Reading a nanobody interface through its mutations

The target is an ABM domain-containing protein, with this sequence: MAETLEITTLRPAAGRTAKDFVEANADINAYLQRQPGFLWRRIVGTNDGRIIDIVAYDSLPHARAGAAGITGEMADSPVHATIDHDSVDWQITTALQYRM

The binder is a 121-residue nanobody, which starts as: QVQLQESGGGLVQPGGSLRLSCAASGRIFSNSIMSWFRQAPGKEREFVAVAIGDDDSTFYADSVQGRFTVSRDDAKNTVYLQMNSLKPEDTAVYYCAISKSPYSYSSYKYWGQGTQVTVSA

Computed backbone of the complex, before any changes:
Amino acid sequence: MAETLEITTLRPAAGRTAKDFVEANADINAYLQRQPGFLWRRIVGTNDGRIIDIVAYDSLPHARAGAAGITGEMADSPVHATIDHDSVDWQITTALQYRM
Amino acid sequence: QVQLQESGGGLVQPGGSLRLSCAASGRIFSNSIMSWFRQAPGKEREFVAVAIGDDDSTFYADSVQGRFTVSRDDAKNTVYLQMNSLKPEDTAVYYCAISKSPYSYSSYKYWGQGTQVTVSA
């Protein structure tokens, strides 16, 4: 079954680091573990200082539901203060190829 | 460049219902994040509901859960908020918004002008 990937590219807020972003994600990680269809998450850094946050779900509806809860349930997460919101690029992606 | 126009507000008695509409003049992508917010006099703007896509991927503030339903008709570039069992504390200006990401409301790029909902005995 093809995974649905939610991919967010961002930079840390002024005065913050990628480590700050990762540390501020404790409540988001717990939230994601409760979401139907959640499979795995990878947070990676690029050599130009961006963060790529990849969340995998088993379906598009589950990925959309997970994202909706970030807006509502997780609105007070400390993670938001670590993000340069103008830098954010967010997509729910469609698998064009799936190979094991 | 997306313009949003809310409609359907008005005066209603406690326990009544209203249906708000938000029409977009620009293109809405299938994964666009469409939300309702409200602002009561003297208070901060607060989240009400969000819909991502047209497949009932929705989330609601605790204060409206079970009473309000958000839906989308992407063919008509319109999002709706059905408000049932209205209470005086629901009195506010209601805004629709489109965001590029599911983060805080500061990441919402396009906002409507608002529509007044007043719930009064």

The site spans a helical stretch of the target from R64 to G72, the region around H80 and I83, and a strand carrying W90. At the start, the binder's CDR2 lies against the helix, CDR1 reaches R64 and W90, and CDR3 touches I70, H80, I83 and W90. Numbering is sequential along each chain and follows no antibody scheme. All structures and binding changes here are computed, and none is measured in the lab. Each variant is built on the running best and compared with it.

The binder's I52, in CDR2, packs against target R64, A67 and A68. What verdict would you give I52P? Unfavourable; predicted binding goes down, and I52 stays. The variant finds no reliable placement on the target. Proline restricts the backbone and lacks an amide hydrogen, so it may distort this part of CDR2.

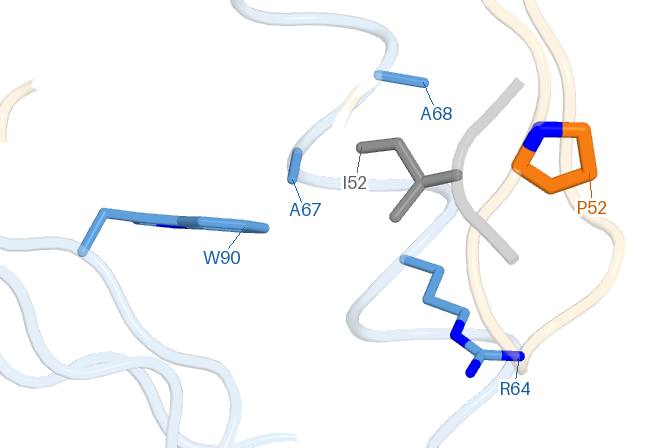
I52P laid onto the earlier pose near target R64, A67, A68 and W90, with the old side chain gray, the new one orange and target residues blue. Here and below, any dashes link polar atoms that lie close in one sampled model; a bond that most other predictions lack is treated as absent in the text.

The binder's Y105, in CDR3, makes no lasting contact. Is the Y105R variant predicted to bind more strongly? Yes, and it becomes the running best. The arginine hydrogen-bonds to the backbone of target T71 and G72 and packs on A75, while binder N31 picks up target I92 and binder V50 picks up T71. A long, flexible hydrogen-bond donor probably reaches backbone oxygens that tyrosine leaves unused.

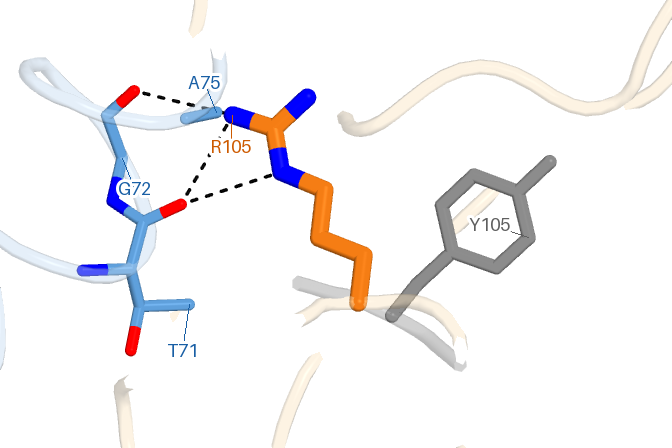
Y105R with target T71, G72 and A75.

Binder I52 still rests on target R64, A67 and A68. Would dropping I52E from the panel mean missing a better binder? No; predicted binding declines sharply, and the mutation is discarded. No dependable complex emerges. Pairing glutamate with the target's arginine sounds attractive, but this position also faces alanines, where burying a charge is likely to be costly.

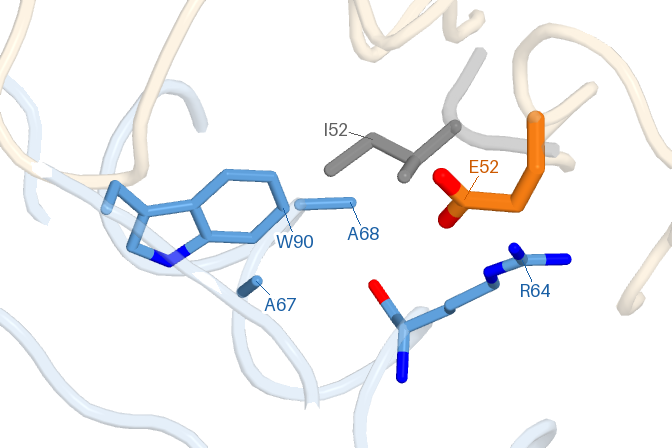
I52E with target R64, A67, A68 and W90.

In CDR1, binder N31 hydrogen-bonds to target R64 and packs on W90 and I92, and binder I33 also touches W90. In CDR2, V50 meets target A68 and T71. Do N31L, I33L and V50L together improve recognition? No, predicted recognition worsens greatly, and none is kept. The model cannot settle on a pose. Leucine cannot supply asparagine's hydrogen bond and differs in shape from isoleucine and valine, but the blame cannot be divided.

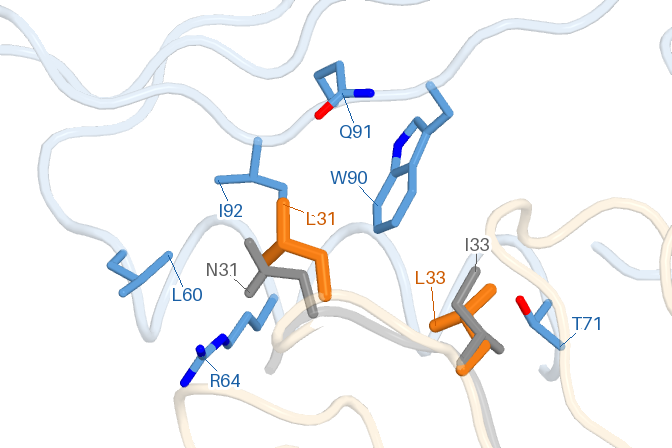
N31L and I33L laid onto the earlier pose near target R64, T71, W90 and I92.

Binder F29, in CDR1, has no steady contact, whereas I52 sits on target R64, A67 and A68. How would you judge F29D with I52V? Favourable; predicted binding goes up, and both enter the running best. V52 keeps isoleucine's partners, D29 stays clear of the target, and binder S104 loses target H85. These contacts do not explain the gain, though they suggest that a smaller branched hydrophobe is enough at 52.

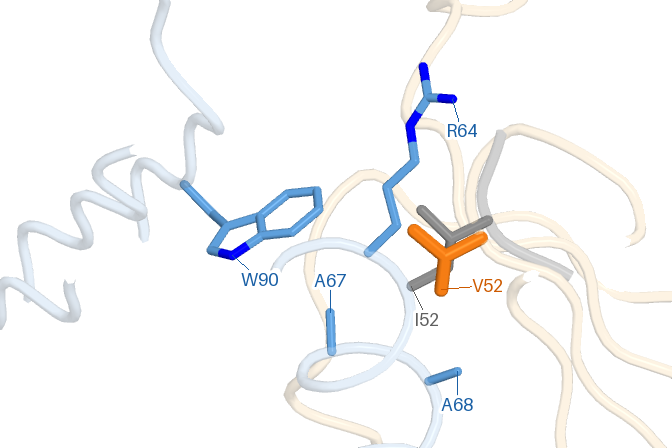
I52V with target R64, A67, A68 and W90.

Binder K100, in CDR3, only grazes target W90. Is K100R predicted to bind more strongly? No, it appears comparable, so lysine stays. Arginine grazes W90 just as lightly, and a new contact between binder S107 and target H85 brings no evident benefit. Exchanging positive side chains at the fringe probably changes little.

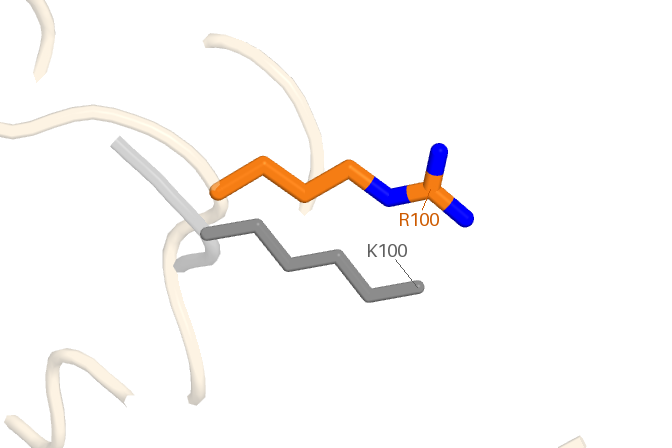
K100R, with no target residue close enough to draw.

In CDR3, binder S101 packs on target W90. Binder P102 packs on A67, I70 and W90, and its backbone hydrogen-bonds to T71. Would skipping S101F with P102Y mean missing a better binder? No; predicted binding falls steeply, and the pair is dropped. The docking becomes uncertain. The rings may overcrowd the space between the target's helix and W90, and losing proline may loosen the loop.

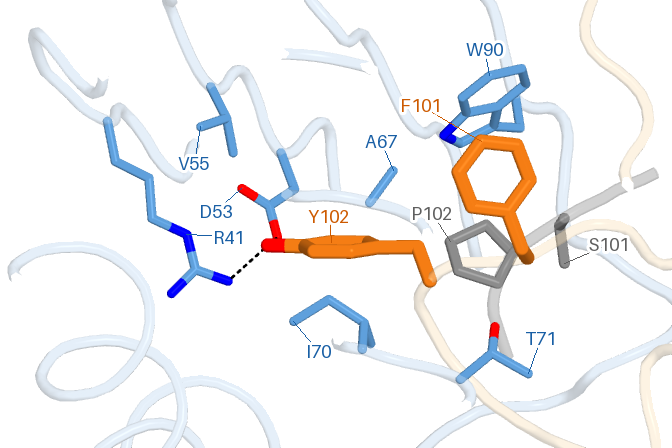
S101F and P102Y with target residues including A67, I70, T71 and W90.

Binder Y103, in CDR3, packs on target H80 and I83. Does Y103A improve recognition? No, predicted recognition worsens, and tyrosine remains. Alanine merely brushes target T71, H80 and H85, and binder P102 loses its backbone hydrogen bond to T71. Binder F59, S104 and S107 gain contacts, but apparently not enough to make up for the space the ring leaves empty.

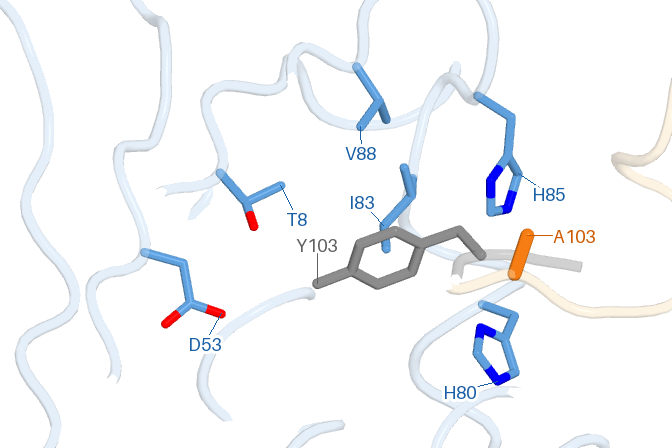
Y103A with target residues including H80, I83, H85 and V88.

With binder Y103 still against target H80 and I83, what verdict would you give Y103H? Favourable; predicted binding goes up, making this the running best. Histidine packs on target I70, H80 and I83 and hydrogen-bonds to H80 through both side chain and backbone. Binder K100 gains a salt bridge to target D86, P102 a backbone-to-backbone bond with target T71, and S104 a contact with target H85. A ring that both fills space and hydrogen-bonds seems to suit this partly polar pocket.

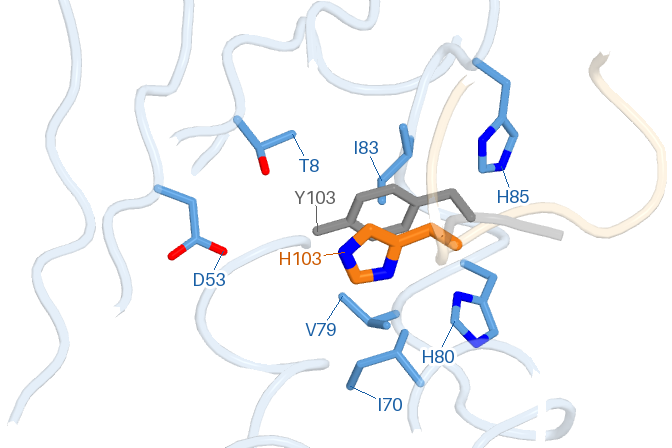
Y103H with target residues including I70, H80, I83 and H85.

Binder S107, in CDR3, packs on target H85. Is S107R predicted to bind more strongly? No, it appears comparable and is not adopted. Arginine also rests on H85. Binder S104 gains a hydrogen bond to that histidine and F47 and V50 gain packing on the target's helix, but P102 loses its backbone-to-backbone bond with target T71. The shifts may cancel, and the added charge finds no partner.

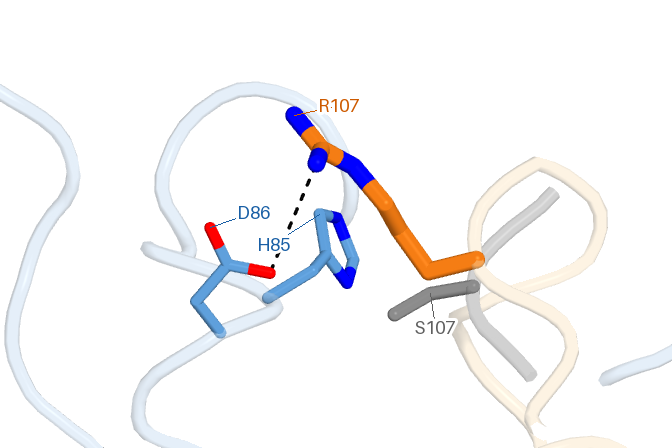
S107R with target H85 and D86.

Binder S57, in CDR2, packs on target R64 and A65 and hydrogen-bonds to the A65 backbone. Binder S101 touches target W90, and H103 is bonded to target H80 beside I70 and I83. Would dropping the combination S57A, S101N and H103Y mean missing a better binder? Yes; it is predicted to bind better and becomes the running best. A57 keeps the packing, and N101 spans target V88 and W90. The restored tyrosine keeps the pocket contacts and the backbone bond to H80, and now hydrogen-bonds to target T8. Binder N31 loses a bond to the target I92 backbone, and K100 its salt bridge. Since histidine beat tyrosine earlier, the best ring may depend on its neighbours, though no mutation here can be credited alone.

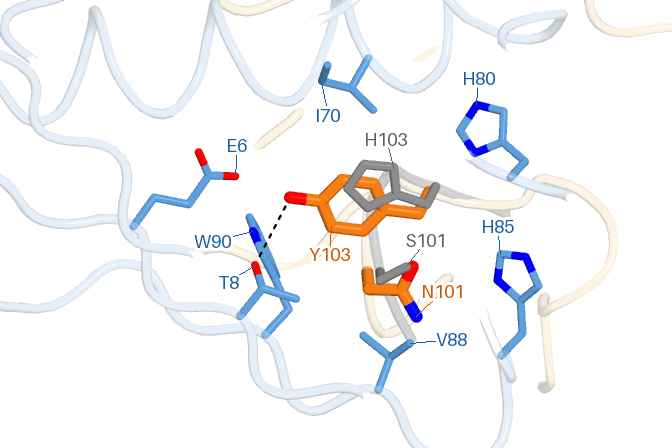
H103Y and S101N with target residues including T8, I70, H80, V88 and W90.

In CDR3, binder S106 has no regular partner, and S107 now only skims target H85. Does S106E with S107A improve recognition? No; predicted recognition is about the same, and neither is carried forward. Neither new residue holds a contact, which suggests that this stretch contributes little in this setting.

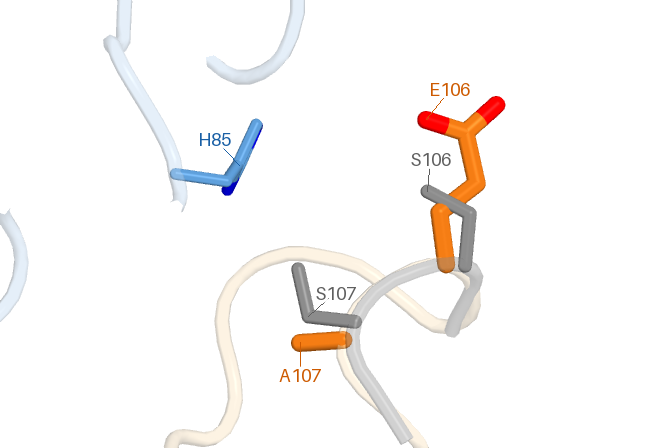
S106E and S107A with target H85.

Binder I33 packs on target W90, and V52 on R64, A67 and A68. Binder R105 bonds to the backbone of target T71 and G72 and touches A75. What verdict would you give I33Y, V52W and R105V together? Strongly unfavourable; predicted binding drops a long way, and all are rejected. No trustworthy pose remains. Large rings may not fit where compact side chains sat, and valine cannot make arginine's hydrogen bonds. Any of these could be responsible.

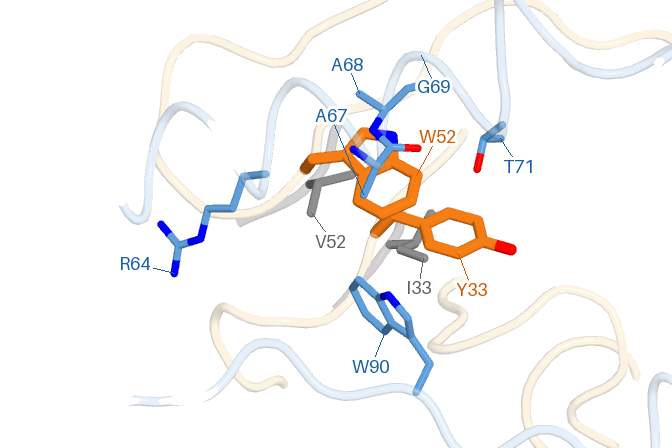
I33Y and V52W laid onto the earlier pose near target R64, A67, A68 and W90.

Binder N31 hydrogen-bonds to target R64 and packs on W90 and I92, while Y103 fills its pocket and hydrogen-bonds to target T8. Is the N31T, Y103F variant predicted to bind more strongly? No, it appears to bind more weakly and is set aside. T31 makes only a glancing contact with W90. F103 packs on target T8, I70, V88 and W90, but has no hydroxyl to offer T8 and no longer packs on H80 or I83. Lost polar anchoring at either position could account for the decline.

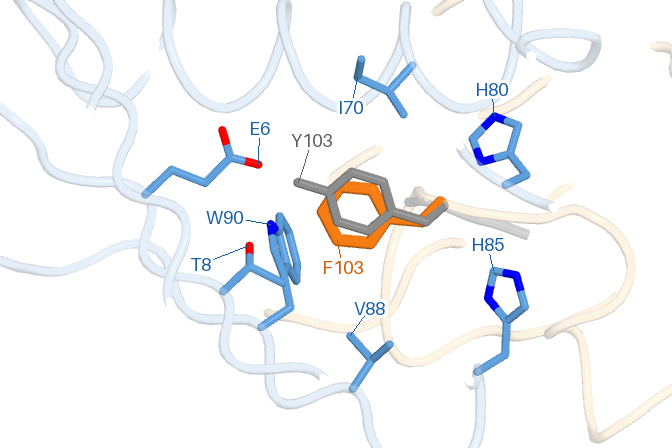
Y103F with target residues including T8, I70, H80, V88 and W90.

In CDR3, binder S99 and S106 have no persistent contacts, and S104 packs on target H85. Would leaving out the combination S99A, S104G and S106E mean missing a better binder? Yes; predicted binding improves, and this is the new running best. A99 remains out of contact, G104 brushes target A75 and H80, and E106 takes over the packing on H85. Binder Y103 gains a backbone bond to H85 and N31 regains its bond to the target I92 backbone, while P102 and R105 lose their hydrogen bonds to the target's helix. Glycine may let the loop reseat. S106E brought no gain when paired with S107A, so its share is uncertain.

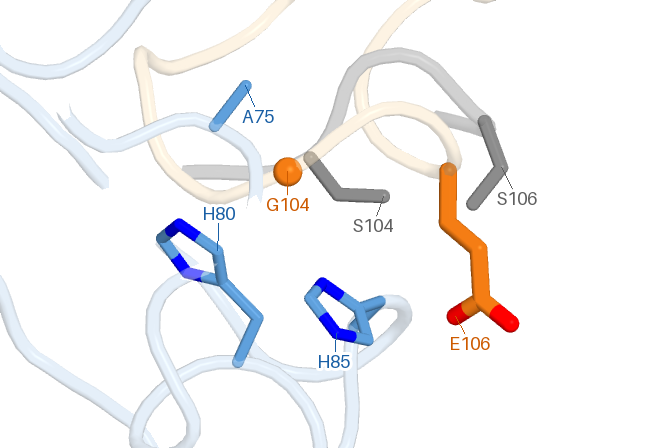
S104G and S106E with target A75, H80 and H85.

Binder Y103 now packs on target T8, I70, H80, I83 and W90, with hydrogen bonds to T8 and, through its backbone, to H85. Does Y103V improve recognition? No, predicted recognition is far worse, and tyrosine stays. Valine keeps the backbone bond but packs only on I83 and H85. New contacts elsewhere, including a salt bridge from binder D55 to target R64, do not compensate. Like alanine, valine is probably too short to span the pocket.

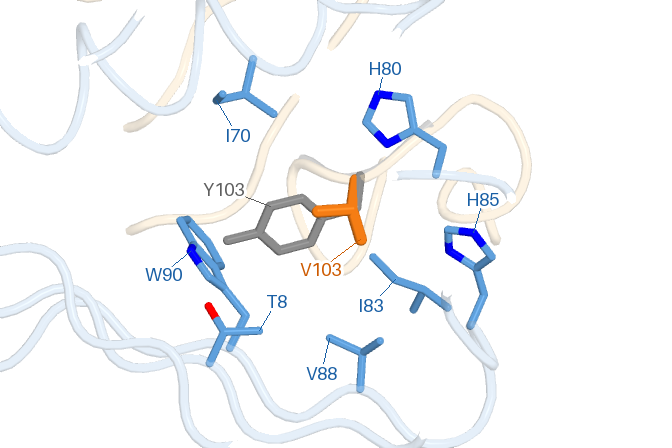
Y103V with target residues including T8, I70, H80, I83 and W90.

Binder V52 lies on target R64, A67 and A68, and Y103 reaches from target T8 to I83. How would you judge V52Y with Y103K? Strongly unfavourable; predicted binding falls far, and neither is kept. Y52 hydrogen-bonds to the backbone of target R64 and A68, and K103 forms a salt bridge with target E6. Yet the packing of 103 on I70, H80, I83 and W90 disappears, as do the hydrogen bonds from binder S30 and N31. The new polar contacts seem to come at the expense of the overall fit.

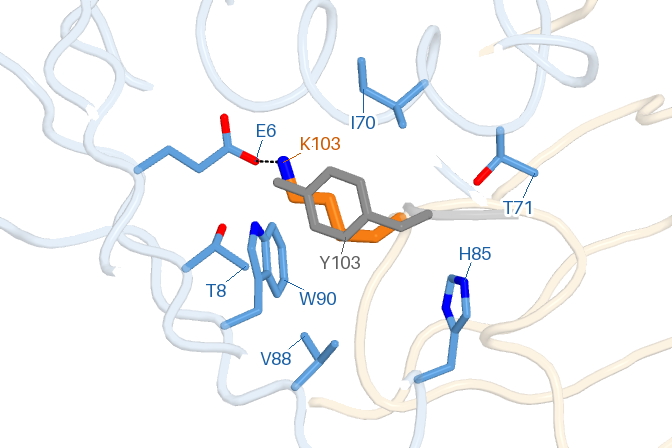
Y103K with target residues including E6, T8, I70 and W90.

Binder A57 packs on target R64 and A65, and P102 on I70, T71 and W90. Is the A57W, P102G variant predicted to bind more strongly? No, it appears much weaker and is discarded. The model gives no convincing arrangement. Tryptophan may crowd the helix, while glycine removes proline's packing and stiffness; these effects cannot be separated here.

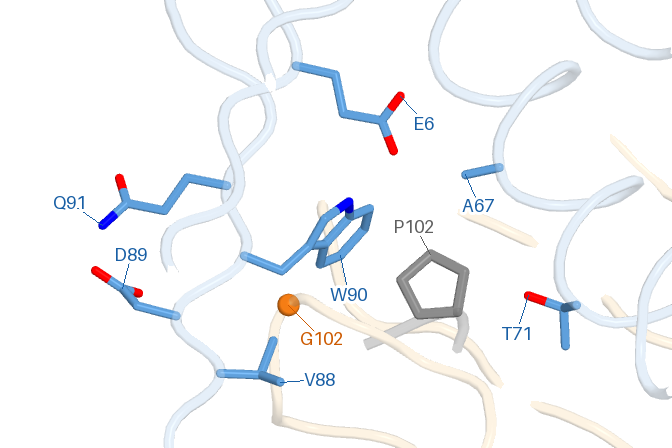
P102G laid onto the earlier pose near target residues including A67, T71, V88 and W90.

Binder D54, in CDR2, forms a salt bridge with target R64. Would dropping D54E mean missing a better binder? No, it is predicted to bind about the same, so aspartate stays. The longer glutamate hardly meets R64, but binder D55 takes up the salt bridge and also packs on target P61. The neighbouring acid probably covers the loss.

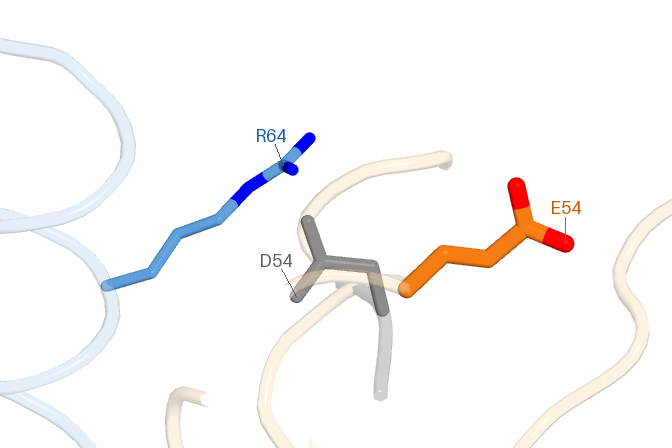
D54E with target R64.

The best design overall carries F29D, I52V, S57A, S99A, S101N, S104G, Y105R and S106E. It is predicted to bind far better than the starting nanobody, with a confidently modelled interface. Its sequence is: QVQLQESGGGLVQPGGSLRLSCAASGRIDSNSIMSWFRQAPGKEREFVAVAVGDDDATFYADSVQGRFTVSRDDAKNTVYLQMNSLKPEDTAVYYCAIAKNPYGRESYKYWGQGTQVTVSA

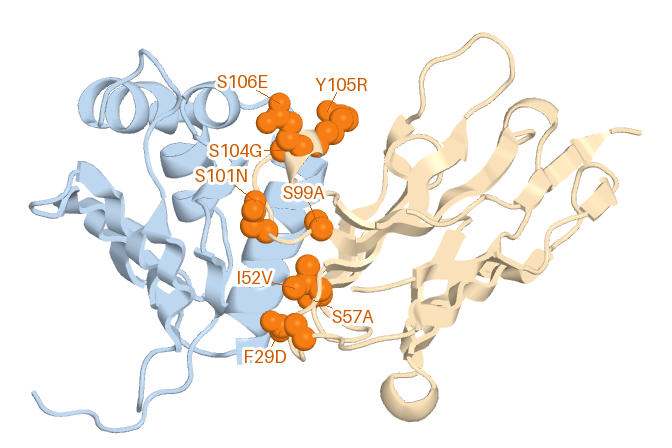
The whole final complex, with the target pale blue, the binder pale orange and side chains that differ from the start as orange spheres.

The predictions favor compact side chains against the target's helix: valine at binder positions 50 and 52, and alanine at 57. Around target R64 they favor polar partners, with N31 hydrogen-bonding and an acid at 54 or 55 forming a salt bridge. Target W90 is covered by binder I33, N101 and P102.

At binder position 103, the predictions favor a ring that can also hydrogen-bond, either histidine or tyrosine depending on context, in the pocket formed by target T8, I70, H80 and I83. Arginine is favored at 105, where it first bonds to the helix backbone and, in the best design, pairs with target D76. G104 and E106 suit the region near target H85, though their evidence is shared with A99. The substitutions tried at binder 100 and 107 make little predicted difference.

The clearest things to avoid are proline or glutamate at binder 52 and small aliphatic residues at 103. Large rings at 33, 52, 57, 101 or 102 and replacements for N31 or P102 also accompany weaker predicted binding, although each is tested only alongside other mutations.